The target is a DUF4145 domain-containing protein.

Target sequence: MWSLKRISDHHGNVDFNVSGEAPLAEWNLLPRGTAKPFPEYIPQALRADYEEACLIANLSPKASATLCRRCLQGMIRDFWKTNTKSNRLWDEIKAIKDRLDEDTWRAIVAVKDLGNIGAHMEGDVNVIVDVEPDEARLLIGLIESLFDDWYIQREQRRKRNADLIAAAEAKRTSEPAAKSSTGEGSQQ

Starting binder sequence: SERRITDYLLRDKETGIVVRLRLIQEGFDAQGRPLPARLKIKAQSPGALDRVYRDYAEIRDLVVAAQ

Predicted structure:
Amino acid sequence: MWSLKRISDHHGNVDFNVSGEAPLAEWNLLPRGTAKPFPEYIPQALRADYEEACLIANLSPKASATLCRRCLQGMIRDFWKTNTKSNRLWDEIKAIKDRLDEDTWRAIVAVKDLGNIGAHMEGDVNVIVDVEPDEARLLIGLIESLFDDWYIQREQRRKRNADLIAAAEAKRTSEPAAKSSTGEGSQQ
Amino acid sequence: SERRITDYLLRDKETGIVVRLRLIQEGFDAQGRPLPARLKIKAQSPGALDRVYRDYAEIRDLVVAAQ
Repeated sequence: MWSLKRISDHHGNVDFNVSGEAPLAEWNLLPRGTAKPFPEYIPQALRADYEEACLIANLSPKASATLCRRCLQGMIRDFWKTNTKSNRLWDEIKAIKDRLDEDTWRAIVAVKDLGNIGAHMEGDVNVIVDVEPDEARLLIGLIESLFDDWYIQREQRRKRNADLIAAAEAKRTSEPAAKSSTGEGSQQ
Repeated sequence: SERRITDYLLRDKETGIVVRLRLIQEGFDAQGRPLPARLKIKAQSPGALDRVYRDYAEIRDLVVAAQ
């Protein structure tokens, strides 16, 4: 939970003009209800598709849903390093099914059901597409959740493990080798 | 068009992480629609910045409510 306090000019300006060691980011905050910002370690092509899907969700929910499906396919290929021969999203989802928890699997299956409706309408005679803005928003919400659960969690875990490794190495180089565990060094 | 700059201190009550914010409001376009407001964020560590990204909706709502 965050709290916000305005800083007056009499207490000095914040240190934004000093180039420095502190991380910087910039958000386009308005208009409200557009895309959420995501870190640059998430591939730009994926973030671009997500951002465009957000932008057009009310104007063309069908096009927004199509961008979401393409984004999800790219996320699966990039994050899971899949090597499927099919360009069908469902084939690629099945290839990673055993690596997903059940809640994630159920959410992705729901997205697939929406994609089937879109694909059916696009491939047949003049049937009216029934993708509502709320349905496009569900796909957008899934993409946002997977950005968090896959990319952001992976990066946070990587940073924690790197910190642990660095701390362990620092202790080994600063301590004598007084604690040798030769008792478990059996050669079997 | 009226440019306005507002500075904030953002604090996470659970971790004590402090983040500095600068809101830049550029005014309105020729059609009277608001130009994008930009928020510059300066965090004390990459981990703090990651937490700020995760809590985007809460932070956005706090900043908008402060207007």

All structures and binding effects described here are computed predictions rather than laboratory measurements.

In what direction, if any, does binding move when the binder takes two edits, lysine 13 to glutamine and lysine 42 to glutamate?

Prediction: Downward. In the starting design, our first template, Lys13 pairs its backbone with the target's Met1, and Lys42 lies against the target's Phe16, Ala22 and Leu24. The candidate cannot be placed reliably on the target, so contacts do not explain the drop.

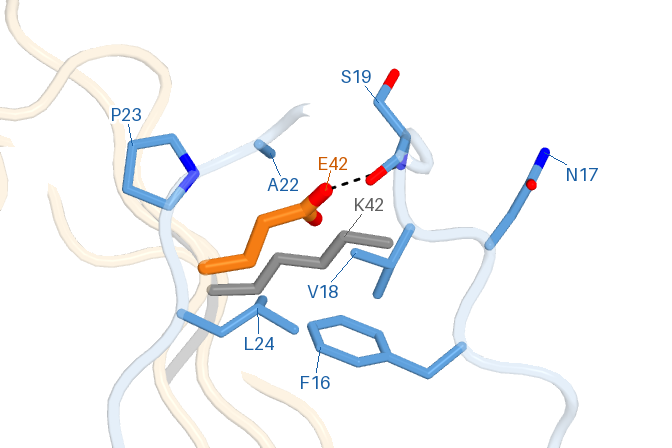
Lysine 42 to glutamate near target Phe16, Ala22 and Leu24, with the old side chain gray, the new one orange and target residues blue. Each close-up shows one of several predicted models, with close polar atoms joined by dashes; some don't hold up in repeat predictions, and the text doesn't count them.

How does a candidate with tyrosine 56 to isoleucine and glutamate 58 to proline stack up against the template?

Prediction: Behind it. In the binder's helix, Tyr56 touches the target's Trp27, Lys36 and Pro37, while Glu58 hydrogen-bonds to the backbone of target Trp2. No dependable binding arrangement emerges, perhaps because proline disturbs the helix or isoleucine cannot replace the ring.

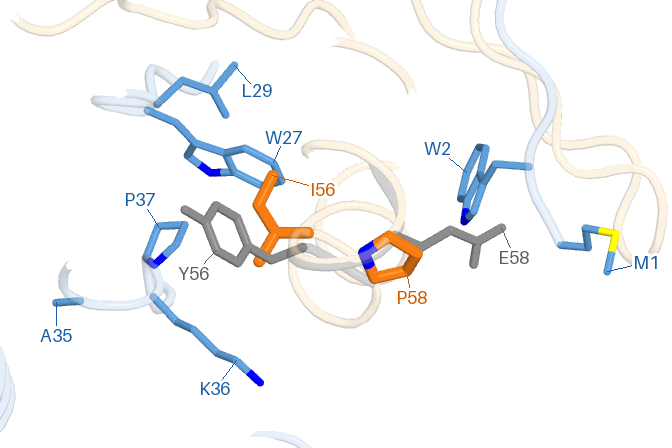
Tyrosine 56 to isoleucine and glutamate 58 to proline, overlaid on the template's pose near target Trp2, Trp27 and Pro37.

Do arginine 20 to lysine, proline 36 to aspartate, lysine 42 to glutamate and alanine 57 to aspartate leave affinity intact?

Prediction: No, computed affinity rises sharply, and this becomes the template. Asp57 forms a salt bridge with target Lys36, where alanine had no steady partner. Glu42 keeps lysine's packing and adds a hydrogen bond to the backbone of target Asn17. Position 20 still meets target Phe16, and position 36 remains peripheral. The new polar contacts may help, but no edit is isolated.

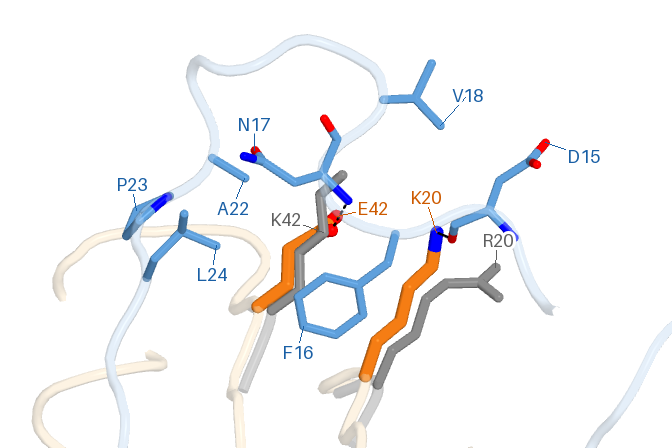
Lysine 42 to glutamate and arginine 20 to lysine, beside target Phe16, Asn17 and Leu24.

With leucine 35 to glutamate and valine 63 to isoleucine, is the binder a weaker or stronger partner?

Prediction: Stronger, it appears, and both edits carry forward. Val63 only grazes the target's Leu4 and Leu29, whereas the larger isoleucine settles against Leu4. Position 35 brushes the target's Leu30 and Pro31 before and after. Either edit could be responsible.

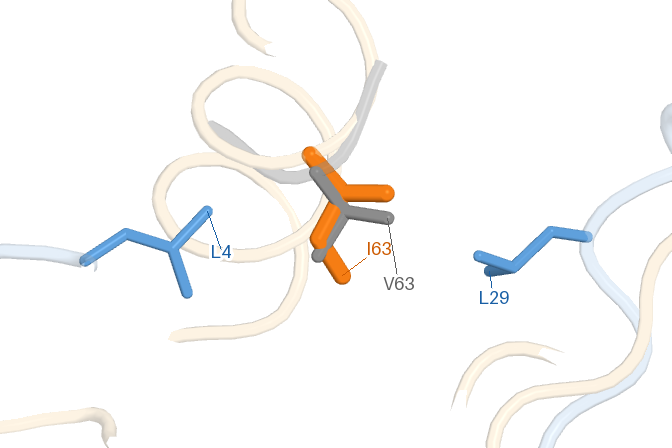
Valine 63 to isoleucine, beside target Leu4 and Leu29.

Which way, if any, do lysine 20 to phenylalanine and tyrosine 56 to phenylalanine move binding?

Prediction: Steeply downward. Both positions keep their neighbors, with Phe20 adding target Ile7 and Phe56 adding target Leu29. The extra packing does not explain the decline, though losing lysine's charge or tyrosine's hydroxyl might.

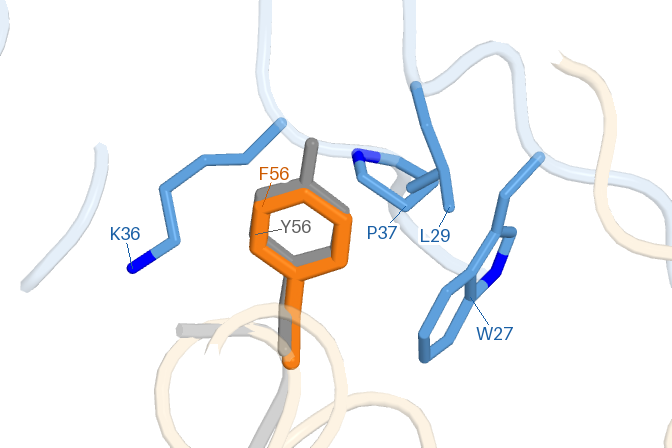
Tyrosine 56 to phenylalanine, among target Trp27, Leu29, Lys36 and Pro37.

How does a candidate with lysine 13 to glutamine and arginine 51 to lysine compare with the template?

Prediction: Ahead of it, so it takes over. Position 13 retains its backbone bond to target Met1, and position 51 still rests on target Trp2. The gain may be indirect, since the binder's Arg54 now forms a salt bridge with target Asp149. Both edits from the first candidate are now in the template, which suggests that context matters.

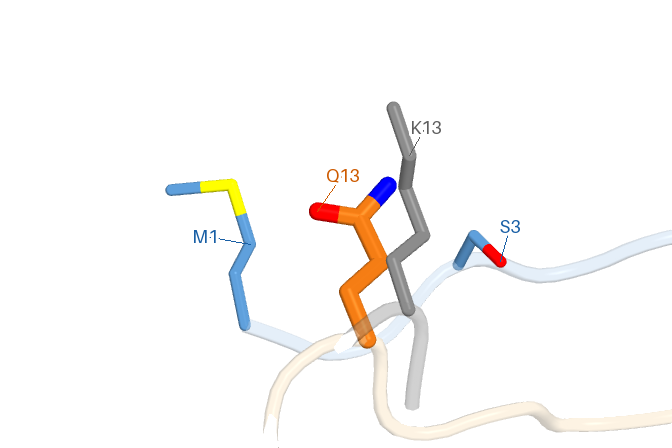
Lysine 13 to glutamine, near target Met1 and Ser3.

Is affinity unchanged by aspartate 50 to serine and leucine 62 to valine?

Prediction: No, modelled affinity drops heavily. Ser50 preserves a hydrogen bond to target Tyr41 but, being neutral, gives up the salt bridge to target Lys159. Val62 meets target Leu4 instead of Trp2, which also loses the binder's Lys51. Either loss could matter.

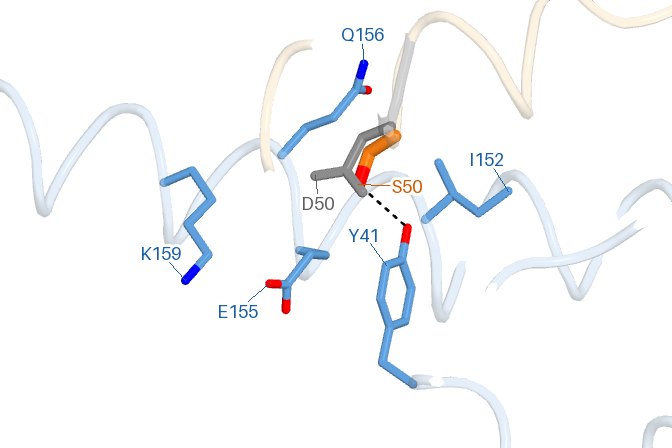
Aspartate 50 to serine, near target Tyr41, Gln156 and Lys159.

Do glutamate 42 to isoleucine and alanine 66 to lysine make a weaker or stronger partner?

Prediction: Much weaker, it appears. Isoleucine's side chain cannot hydrogen-bond to target Asn17, and the packing against target Phe16 and Ala22 disappears. The binder's Asp50 also parts from target Tyr41. A new hydrogen bond from Lys66 to the backbone of target Leu4 apparently cannot compensate.

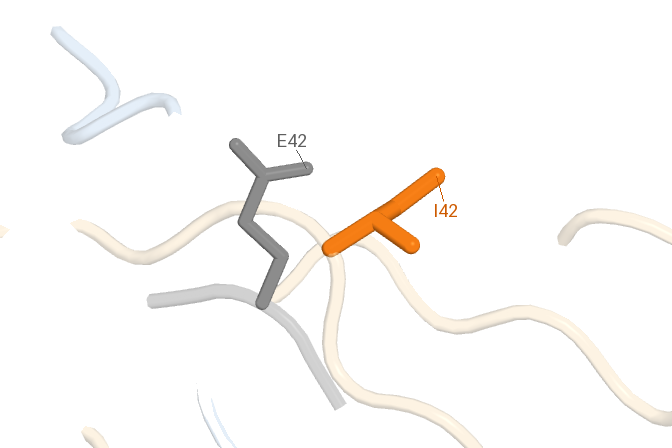
Glutamate 42 to isoleucine, with the old binder overlaid on the new pose and no target residue near enough to draw.

Where does binding go with alanine 43 to glutamate, tyrosine 56 to isoleucine, aspartate 57 to isoleucine and glutamate 58 to arginine?

Prediction: Far downward. The edits remove the ring lying against target Trp27, the charge paired with target Lys36 and the acid bonded to target Trp2. They also enlarge a loop residue paired with target Pro23. The resulting complex is too uncertain to separate these effects.

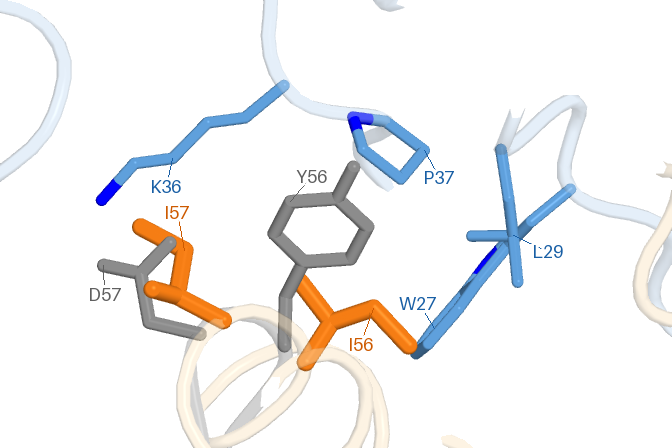
Tyrosine 56 and aspartate 57, each to isoleucine, overlaid on the template's pose near target Trp27 and Lys36.

How does a candidate with aspartate 36 to asparagine and arginine 54 to asparagine fare against the template?

Prediction: Well behind it. Position 36 hardly touches the target either way. The shorter, neutral Asn54 keeps a hydrogen bond to target Gln156 but loses arginine's salt bridge to target Asp149 and contact with Ile152. That seems the likelier cause, especially as the binder's nearby Asp50 also sheds contacts.

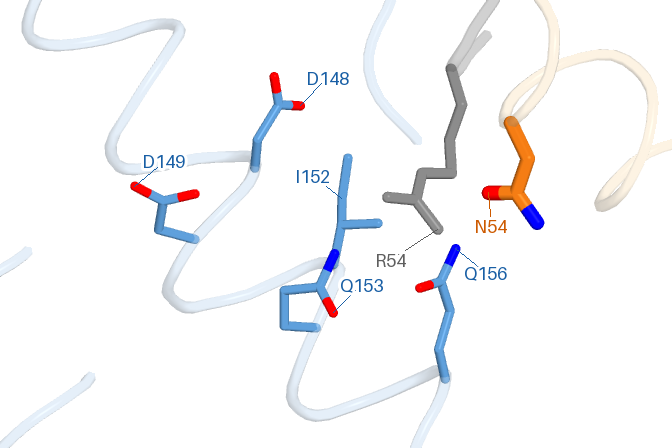
Arginine 54 to asparagine, facing target Asp149, Ile152 and Gln156.

Does affinity hold steady with leucine 10 to glutamine, lysine 20 to arginine, alanine 43 to isoleucine and isoleucine 59 to tyrosine?

Prediction: No, expected affinity falls sharply. In the template, Leu10 and Ile59 both press against target Trp2, and also reach target Leu4 and Trp27, respectively. Polar glutamine or bulky tyrosine may fit this hydrophobic patch poorly, though there is no trustworthy structure to check.

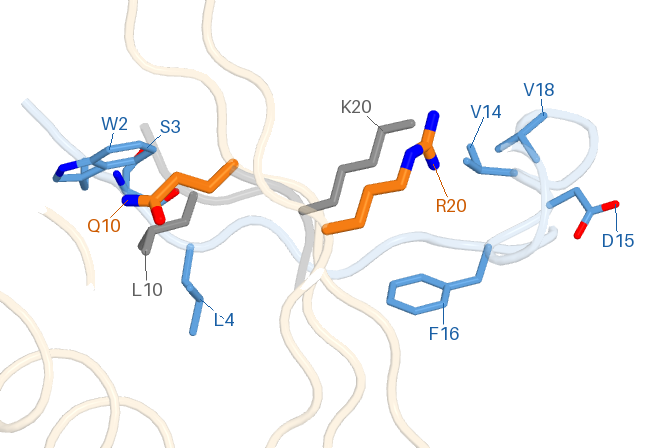
Leucine 10 to glutamine and lysine 20 to arginine, near target Trp2, Leu4 and Phe16.

Is the binder a weaker or stronger partner with tyrosine 56 to phenylalanine and arginine 60 to glutamine?

Prediction: Far weaker, it seems. Gln60 removes a positive charge near target Arg32 and touches target Leu29, while Phe56 keeps tyrosine's packing. However, the binder's Arg54 loses its bridge to target Asp149, and its Ile59 leaves target Trp27. Both Phe56 candidates fare badly, hinting that the hydroxyl matters, but each carries another edit.

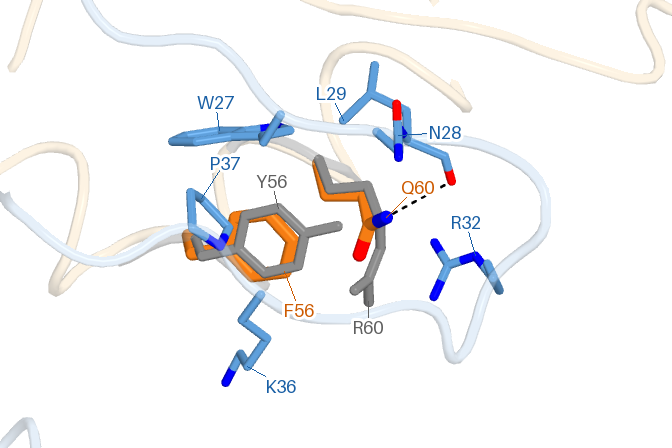
Tyrosine 56 to phenylalanine and arginine 60 to glutamine, near target Trp27, Leu29 and Arg32.

In what direction, if any, do glutamine 44 to arginine and isoleucine 63 to valine shift binding?

Prediction: It stays about level, and the template stands. Arg44 reaches target Phe16, where glutamine only skimmed target Pro23, but the binder's Arg22 loses that ring. Val63 draws back from target Leu4 and Leu29. These effects may cancel, or each may be small.

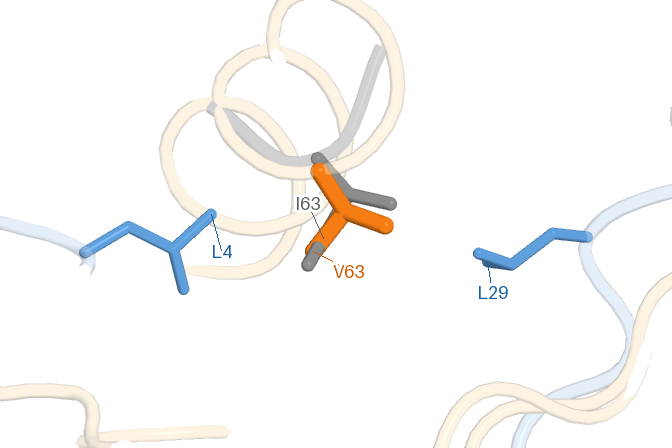
Isoleucine 63 to valine, beside target Leu4 and Leu29.

Where do glutamine 13 to glutamate, tyrosine 56 to isoleucine, glutamate 58 to proline and arginine 60 to glutamine put a candidate relative to the template?

Prediction: Far behind it. As in the second candidate, the ring against target Trp27 is gone, and a proline sits in the helix where glutamate met target Trp2. Again no credible placement emerges, which casts suspicion on that shared pair.

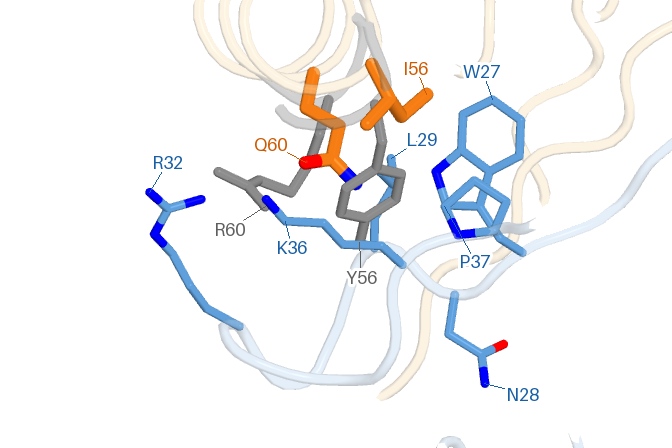
Tyrosine 56 to isoleucine and arginine 60 to glutamine, near target Trp27, Arg32 and Pro37.

Do leucine 10 to proline, alanine 43 to proline, lysine 51 to leucine and isoleucine 63 to alanine leave affinity intact?

Prediction: No, computed affinity drops steeply. The template's Leu10 sits in a strand paired with the target, and its Ala43 makes a backbone bond to target Pro23. Proline, rigid and lacking an amide hydrogen, could upset both sites, while Ala63 probably falls short of target Leu4. The new contacts cannot be modelled with confidence.

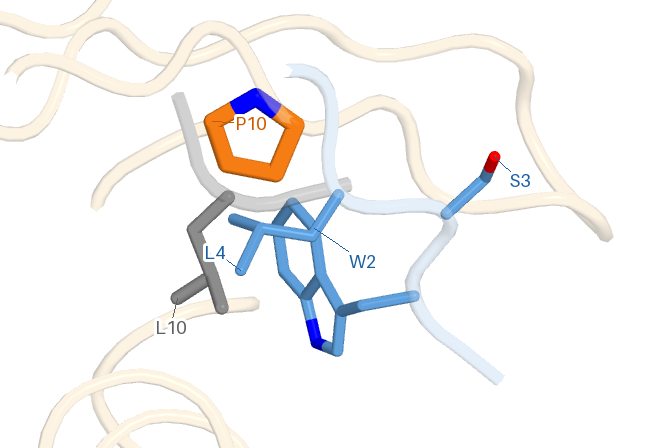
Leucine 10 to proline, beside target Trp2, Ser3 and Leu4.

The best design is the sixth candidate, predicted to bind far better than the start through a confidently modelled interface. It carries Gln13, Lys20, Glu35, Asp36, Glu42, Lys51, Asp57 and Ile63.

Final sequence: SERRITDYLLRDQETGIVVKLRLIQEGFDAQGRPEDARLKIEAQSPGALDKVYRDYDEIRDLIVAAQ

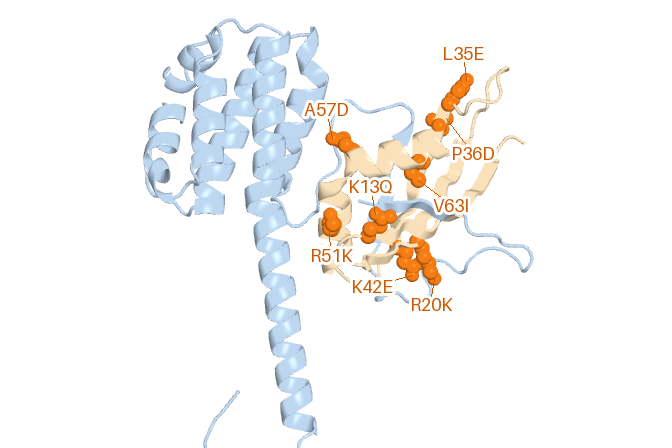
The final complex, with the target pale blue, the binder pale orange and side chains that differ from the start as orange spheres.

The predictions favor a binder that pairs backbone to backbone with two target stretches: binder residues 7 to 13 along target Met1 to Ile7, and 37 to 43 along target Pro23 to Leu30. Hydrophobic side chains at binder positions 10, 39, 41, 52, 59 and 63 cover the target's Trp2, Leu4, Trp27 and Leu29, while tyrosines at 53 and 56 span target Trp27 and Pro37.

Around that core, they favor matched polar partners: aspartates at binder positions 50 and 57 for target Lys159 and Lys36, arginine at 54 for target Asp149, and glutamates at 42 and 58 for the target backbone at Asn17 and Trp2. Because edits always come in groups, these individual preferences remain inferences. The predictions argue against replacing the binder's Tyr56, putting proline at 10, 43 or 58, or trading a partnered charge for a neutral side chain.